Fitting a helical minibinder to an acidic carrier protein

A protein surface crowded with aspartates and glutamates poses an awkward chemical problem. Its carboxylates are comfortable in water, and a binder that covers the greasy side chains between them must also accommodate the charges. The target here, an acyl carrier protein from a diatom of the Coscinodiscophyceae, presented just such a surface.

The target sequence was: MKSLFLAALVGSASAFAPSRPAFASRSTSLFMAEGVEERVRELVKSQLNPDGDFEDSASFMDDLGADSLDAVELIMSLEEEFEIEIPDDEVEGITTVQAAIDFVKGKQ

The starting binder, a helical protein of 79 residues, was: SPLSRAQRERLEALEALLQLRGLRHAARRARAQGGSESGRRTLRAVRRAYDAFRPTYEEVGRKHPLVAKRARLVEDLLN

Structure prediction before any mutation:
């Protein structure tokens, strides 16, 4: 019963977020086709505003100038962008752009 | 140790964001339970905690717009 109810609730996720199916227009589809890597990089750029380009190996705090507040804000932006939950015990391991990419990919 | 005003304000924002993140996660999990008794108990607990700290979130949110934004997301999940 729980499984069937949860499956029905997941199956009606379009009712909870009806704009997403409608928002999957041609433009949105092309944007989503850029993949997780580019979306994560854009979040890092917009949230941390780094000086110039960075590699995916860059550390938020060591290389991109983030403090603890910036890091939490970035984690929360990732959760919102990808509609995922990042457990507290996994947040400590998300210290680089690549780690954020890998985590998001593992949750999809 | 003595913290500057800016450091105190950033710590306040950090604490508020962590609380709001936890409340959002609990509310989302409770709603995923589809109105079960356990889910309803959790939503009531989240609402009580949010209401108790709402003045803090409003005060901190005036200085840190992300805190205000995250408080609104939690409130939306509760309504």
């Amino acid at each position: 019963m729980k499984s069937l109810f949860l499956a029905a609730l997941v199956g009606s996720a379009s009712a909870f977020a009806p704009s997403r199916p409608a928002f999957a227009s041609r433009s949105t589809s092309l944007f989503m086709a850029e993949g997780v890597e580019e979306r994560v990089r854009e979040l890092v750029k917009s949230q941390l505003n780094p000086d110039g380009d960075f590699e995916d190996s860059a550390s938020f705090m060591d290389d991109l100038g983030a403090d603890s507040l910036d890091a939490v804000e970035l984690i929360m932006s990732l959760e919102e962008e990808f509609e995922i939950e990042i457990p507290d015990d996994e947040v400590e391991g998300i210290t680089t752009v690549q780690a954020a990419i890998d985590f998001v990919k593992g949750k999809q | 140790s003595p913290l500057s005003r800016a450091q105190r304000e950033r710590l306040e924002a950090l604490e508020a964001l962590l609380q709001l993140r936890g409340l959002r996660h609990a509310a989302r999990r409770a709603r995923a339970q589809g109105g079960s008794e356990s889910g309803r108990r959790t939503l009531r607990a989240v609402r009580r905690a949010y209401d108790a700290f709402r003045p803090t979130y409003e005060e901190v949110g005036r200085k840190h717009p992300l805190v205000a934004k995250r408080a609104r997301l939690v409130e939306d999940l509760l309504n």

All structures and effects on binding described here were computed, so they are plausible estimates and not measurements.

In the starting model, the binder's first helix laid A13, L14, L17 and L18 over a patch formed by the target's L69, V72 and M76. At one end, binder R10 paired with the target's D67 and D70. At the other, binder R21, H25 and R29 reached the target's E79, E85 and D88. The binder's third helix added L66, K69 and R70, near the target's E73 and E80. Each candidate was compared with the parent, meaning the best design up to that point.

Given R21G, the binder was predicted to bind the target far worse. In the parent, this first-helix arginine lay against the target's M76 and E79, formed salt bridges with E79 and D88, and hydrogen-bonded to the backbone of I86. Glycine has no side chain for any of these jobs and also tends to loosen a helix. The candidate could not be placed reliably on the target, and the mutation was dropped.

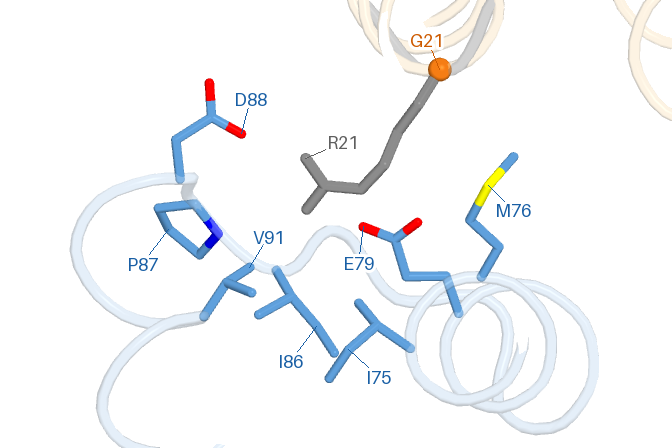
R21G overlaid on the parent's pose near target M76, E79, I86 and D88, with the old side chain gray, the new one orange and target residues blue. Here and below, any dashes link polar atoms that lie close in one sampled model; only those that persist from model to model count as bonds in the text.

With H25M, one turn farther along, the modelled association seemed to deteriorate. The histidine had hydrogen-bonded to the target's E79 and E85 while resting against the latter. Methionine offers carboxylates no comparable donor, which may explain why no trustworthy arrangement of the complex emerged. The histidine stayed.

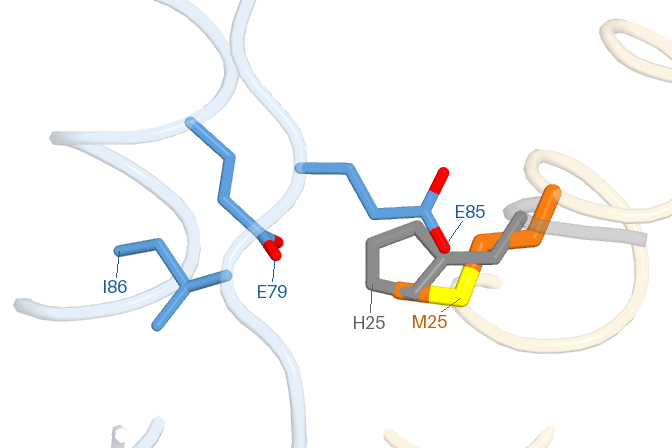
H25M beside the target's E79, E85 and I86.

R21Y probably impaired binding, by the prediction, though less severely than glycine had. Tyrosine retains bulk and can donate a hydrogen bond, but it has no positive charge for the target's E79 and D88. Its own contacts could not be read because the binder's placement was uncertain, and the parent was kept.

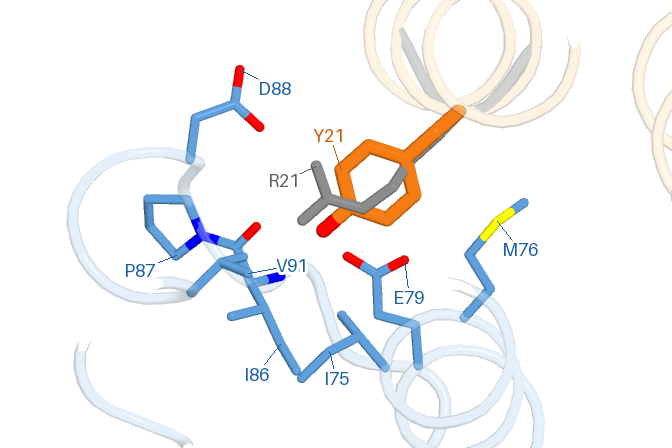
R21Y overlaid on the parent's pose, among the target's I75, M76, E79, I86 and D88.

The R70N change, in the third helix, was predicted to help binding. The arginine had touched the target's M76, hydrogen-bonded to its backbone and paired with E80, whereas asparagine kept only the contact with M76. That local loss did not explain a gain. However, the binder also settled differently, bringing its L14 against the target's S68 and its R24 into a salt bridge with E79. The benefit may have come from this repositioning. The candidate became the parent.

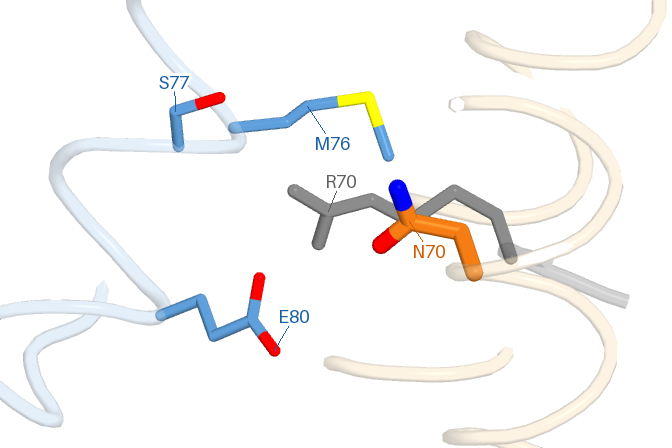
R70N beside the target's M76, S77 and E80.

It seemed from the model that the L17M variant bound about as strongly as the parent. In the middle of the first helix's hydrophobic face, leucine had touched the target's V72, E73 and M76. Methionine gave up V72, while a change in seating brought binder R21 against target E79. One flexible nonpolar side chain apparently served as well as its branched counterpart, and with nothing gained, leucine remained.

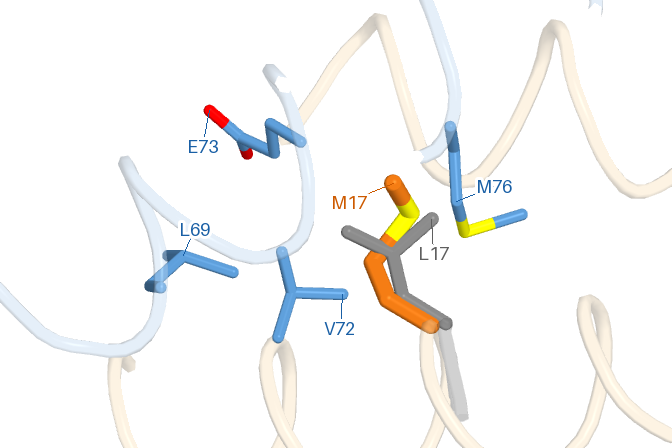
L17M facing the target's L69, V72, E73 and M76.

Basically, L73I pushed predicted binding upward. This third-helix leucine had only grazed the target's E80, but isoleucine rested against it as the binder adjusted its position. Glutamate has a short hydrocarbon stem beneath its charge, and isoleucine, which branches closer to the backbone, may have fitted it better. L73I joined R70N in the parent.

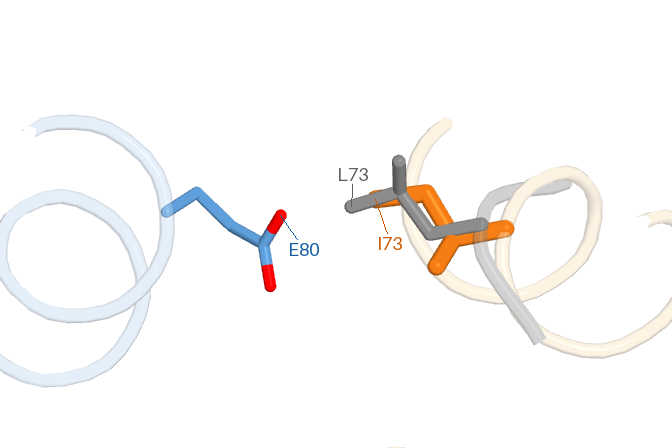
L73I next to the target's E80.

Given I73S at that same position, the binder was expected to bind worse. The small, polar serine scarcely reached the target's E80, and the binder's R24 and R28 also lost contacts with that glutamate. Binder R10 let go of target D70. New hydrogen bonds, from binder R24 to the target's M76 backbone and from binder N70 to target E73, apparently did not compensate. A well-shaped nonpolar side chain seemed to suit this spot, so isoleucine stayed.

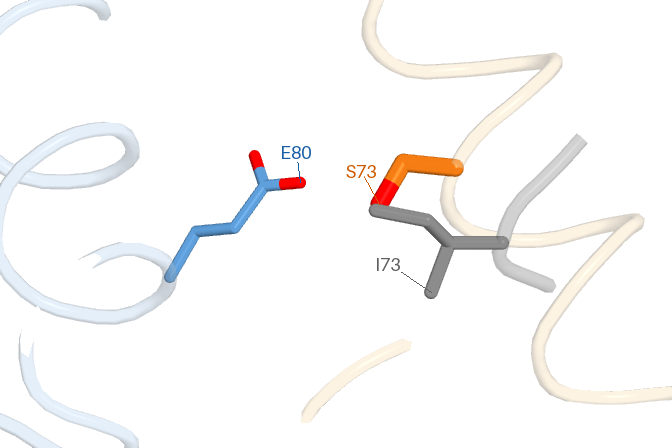
I73S next to the target's E80.

With R10E, the predicted association deteriorated sharply. Early in the first helix, the arginine had bridged to the target's D67 and D70 and leaned on L69. Glutamate, presumably repelled by the aspartates, made no lasting contact. The binder moved, and despite some new contacts elsewhere, its L14 came off the target's V72 and its L17 off E73. The reversed charge thus seemed to disturb the neighbouring hydrophobic face as well, and it was not kept.

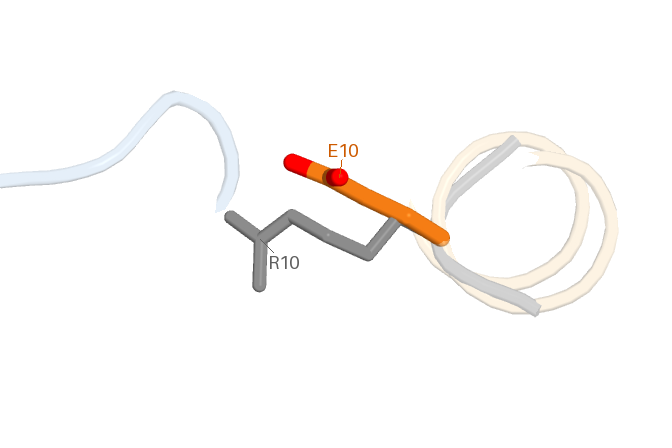
R10E, with the parent overlaid on the candidate's pose and no target residue close enough to be drawn.

F53T+N70W probably improved binding, according to the model. Position 53, in the binder's second helix, had no persistent target contact as either residue. At position 70, asparagine had reached only the target's M76, while the broad tryptophan ring covered M76, S77 and E80. As the binder resettled, its L66 met target L69, and the salt bridges from binder R24 to target E79 and from binder R28 to target E80 disappeared. Tryptophan offered the more visible explanation, but the mutations arrived together and the credit could not be divided. Both were carried forward.

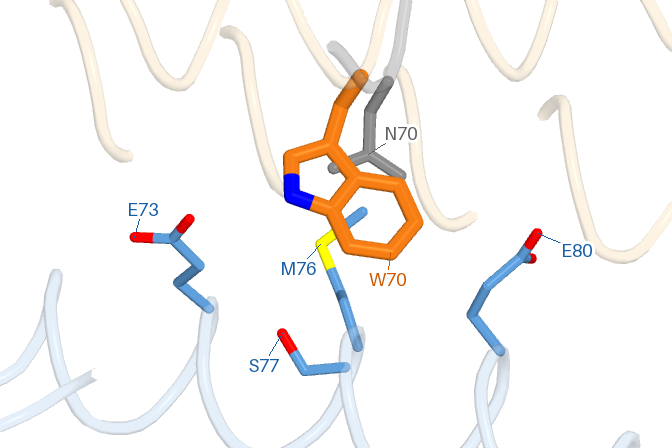
N70W beside the target's E73, M76, S77 and E80, with the parent overlaid on the candidate's pose.

The H64F change helped computed binding. This residue sat in the loop before the binder's third helix, where histidine had stayed clear of the target. Phenylalanine just brushed the target's L69, and binder L17 gained a contact with that same leucine. The nonpolar ring may have rounded out the hydrophobic surroundings of target L69, although so faint a touch was only a partial explanation. The candidate became the parent.

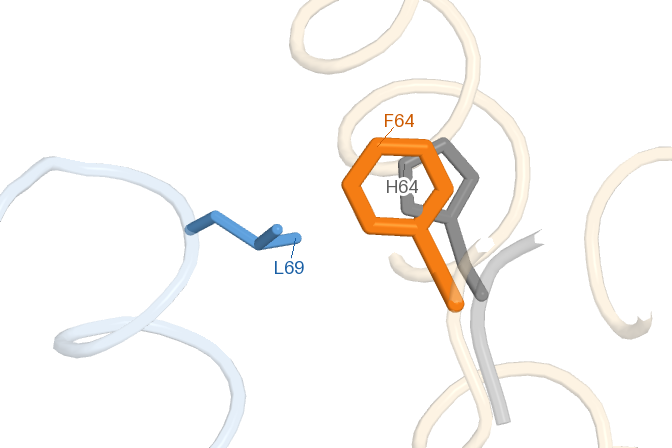
H64F near the target's L69.

It seemed that the W70Q variant bound far less strongly than the parent in the prediction. The tryptophan by then spanned the target's E73, M76, S77 and E80, and glutamine retained only M76. Binder R24 regained a salt bridge with target E79 but slipped off E80, while binder L17 left target L69 and binder R28 lost its hydrogen bond to the backbone of target E83. This single mutation suggested that the ring's broad coverage mattered in this parent, and tryptophan stayed.

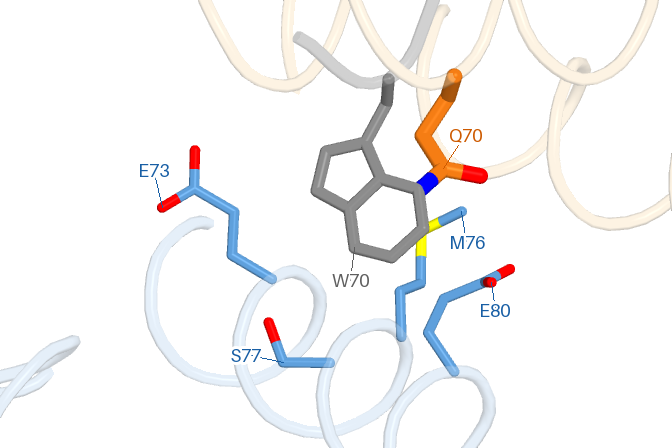
W70Q against the target's E73, M76, S77 and E80.

Basically, R21I+W70Y pushed predicted binding steeply downward. Isoleucine could not reproduce the arginine's salt bridges to the target's E79 and D88 or its hydrogen bond to I86, and tyrosine offered a smaller ring than tryptophan over M76. The model found no dependable placement for the binder. Earlier candidates made the loss of R21 a likely contributor, but the effect of tyrosine alone remained unknown. Neither mutation was kept.

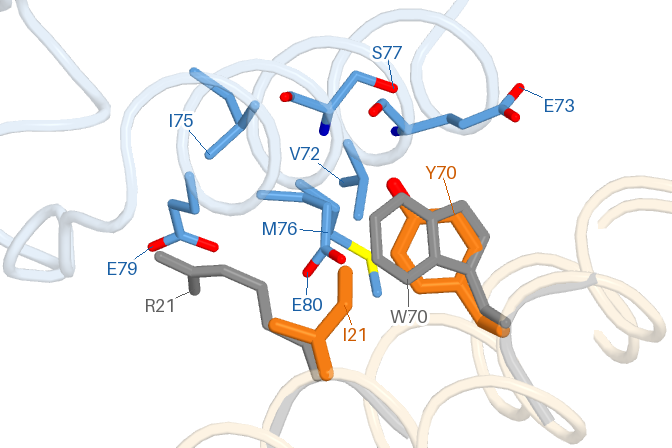
R21I+W70Y overlaid on the parent's pose, near the target's E73, I75, M76, E79 and E80.

Given A13I, the binder was likely to bind worse, as modelled. Both alanine and isoleucine touched the target's L69, so the added bulk reached nothing new. Meanwhile, binder L14 lost target S68, binder L17 lost target V72, and binder L66 lost target L69. The larger side chain may have acted as a wedge where the first helix needed to lie close. Alanine was retained.

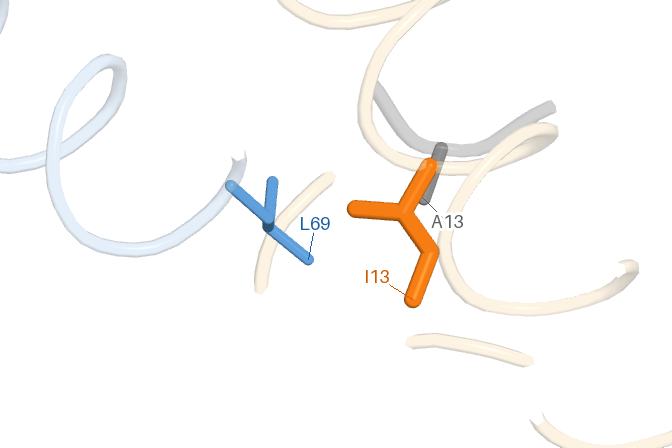
A13I facing the target's L69, with the parent overlaid on the candidate's pose.

With R21E+L66V, the computed association seemed to deteriorate greatly. Glutamate at position 21 still touched the target's M76, but it lost the salt bridges and backbone hydrogen bond and put a negative charge close to E79, which binder R24 now paired with. Valine at position 66 kept leucine's contacts with the target's L69 and E73. The contacts pointed toward the charge reversal, although valine was never tested separately. The parent was unchanged.

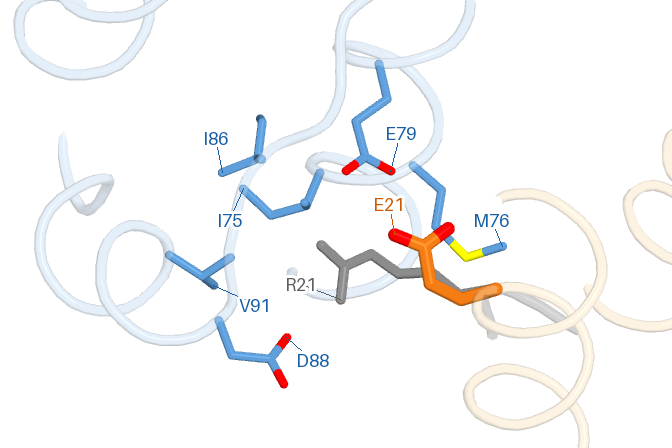
R21E among the target's I75, M76, E79, I86 and D88.

R28Q+W70Q probably impaired binding severely, going by the prediction. In the first helix, R28 had lain against the target's E83 and hydrogen-bonded to its backbone, whereas glutamine stayed out of contact. Position 70 again shrank to touching only target M76, and the binder's L17 and L66 both came away from target L69. New salt bridges from the binder's R24 and K69 did not rescue the candidate. Since W70Q alone had already caused a large predicted loss, the pair said little about R28. Both mutations were dropped.

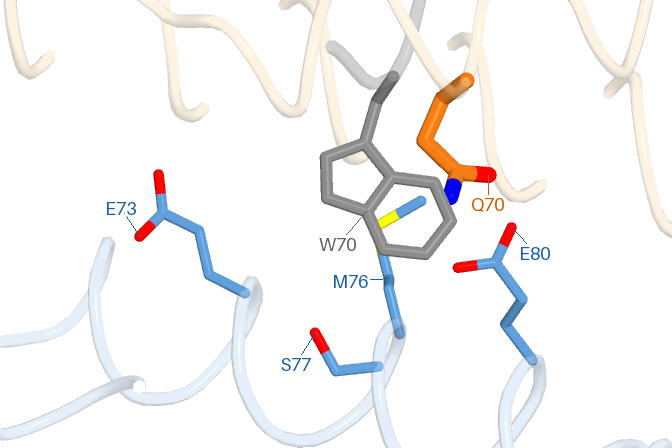
W70Q, from the R28Q+W70Q candidate, beside the target's E73, M76, S77 and E80.

The L66I change was predicted to hurt binding. This third-helix leucine had reached both L69 and E73 on the target, and isoleucine reached only E73. Binder K69 also lost its salt bridge to target E73, and binder R28 no longer lay against target E83. Since the two side chains are isomers, shape was the likely issue, though branching near the backbone did not explain it fully, because valine had kept both contacts. Leucine stayed.

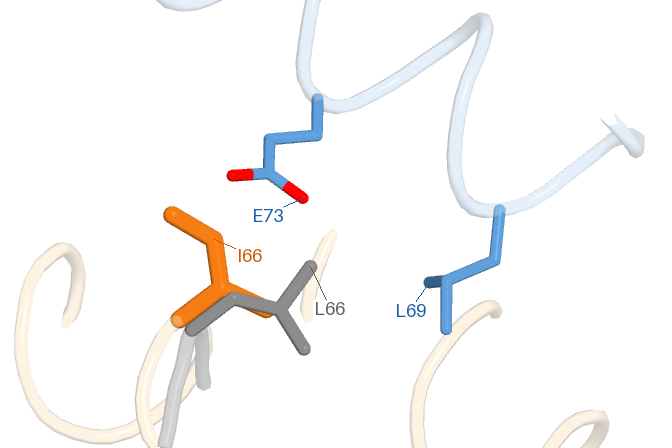
L66I beside the target's L69 and E73.

It seemed that the R21Y variant, now made in the evolved parent, bound less strongly than that parent in the model. This time its contacts could be read. Tyrosine lay against the target's I75 and M76 and preserved the hydrogen bond to the I86 backbone, but the salt bridges to E79 and D88 were gone. Binder R24 paired with target E79 while losing its close contact with E80, and binder R28 released target E83. Bulk and a hydrogen bond evidently could not stand in for positive charge, and arginine remained.

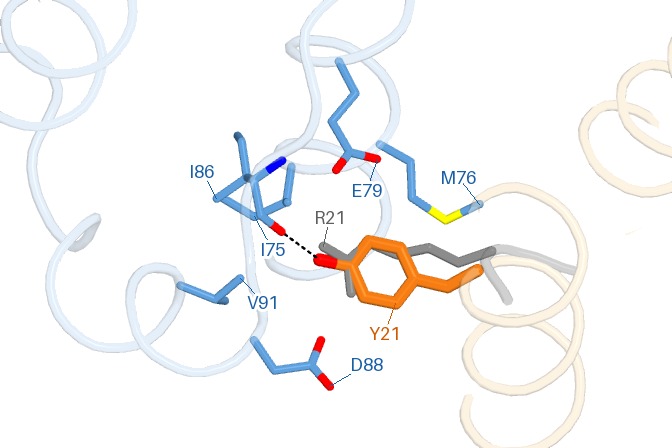
R21Y in the evolved parent, among the target's I75, M76, E79, I86 and D88.

The best design overall was the parent established by H64F. It carried F53T+H64F+R70W+L73I relative to the start, had a confidently modelled interface, and was predicted to bind far better than the starting binder.

Its sequence was: SPLSRAQRERLEALEALLQLRGLRHAARRARAQGGSESGRRTLRAVRRAYDATRPTYEEVGRKFPLVAKWARIVEDLLN

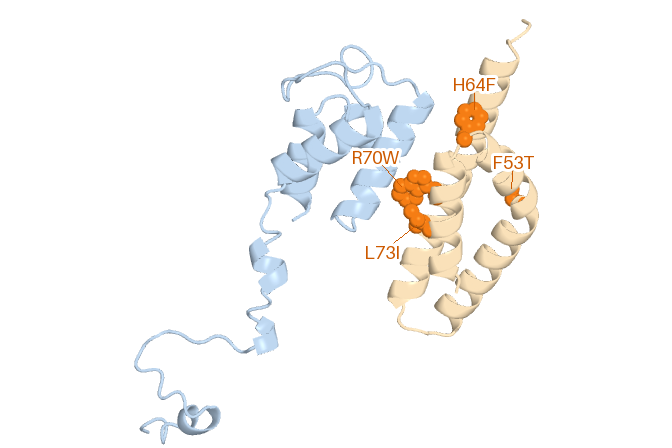
The final complex, with the target pale blue, the binder pale orange and side chains that differ from the start shown as orange spheres.

Taken together, the predictions favored a close-fitting hydrophobic centre with positive charges at both ends. Over the target's L69, V72 and M76, the binder used leucines at 14, 17 and 18, with methionine tolerated at 17, a small alanine at 13 and leucine at 66. A broad tryptophan at 70 covered the target's E73, M76, S77 and E80. At the margins, isoleucine at 73 and phenylalanine at 64 were preferred, although neither was a firm contact in the final model.

Around that centre, the predictions favored arginine at 10 for the target's D67, arginine at 21 for its E79, D88 and I86 backbone, and a hydrogen-bonding histidine at 25 beside its E79 and E85. The binder's R24, R28, R29 and K69 supplied further polar contacts but were not tested singly. The things to avoid were negative charge facing the target's carboxylates, loss of the arginine at 21, extra bulk at 13, and trading the ring at 70 or the isoleucine at 73 for a smaller polar side chain. A new salt bridge elsewhere was no assurance of better predicted binding when the close fit was lost.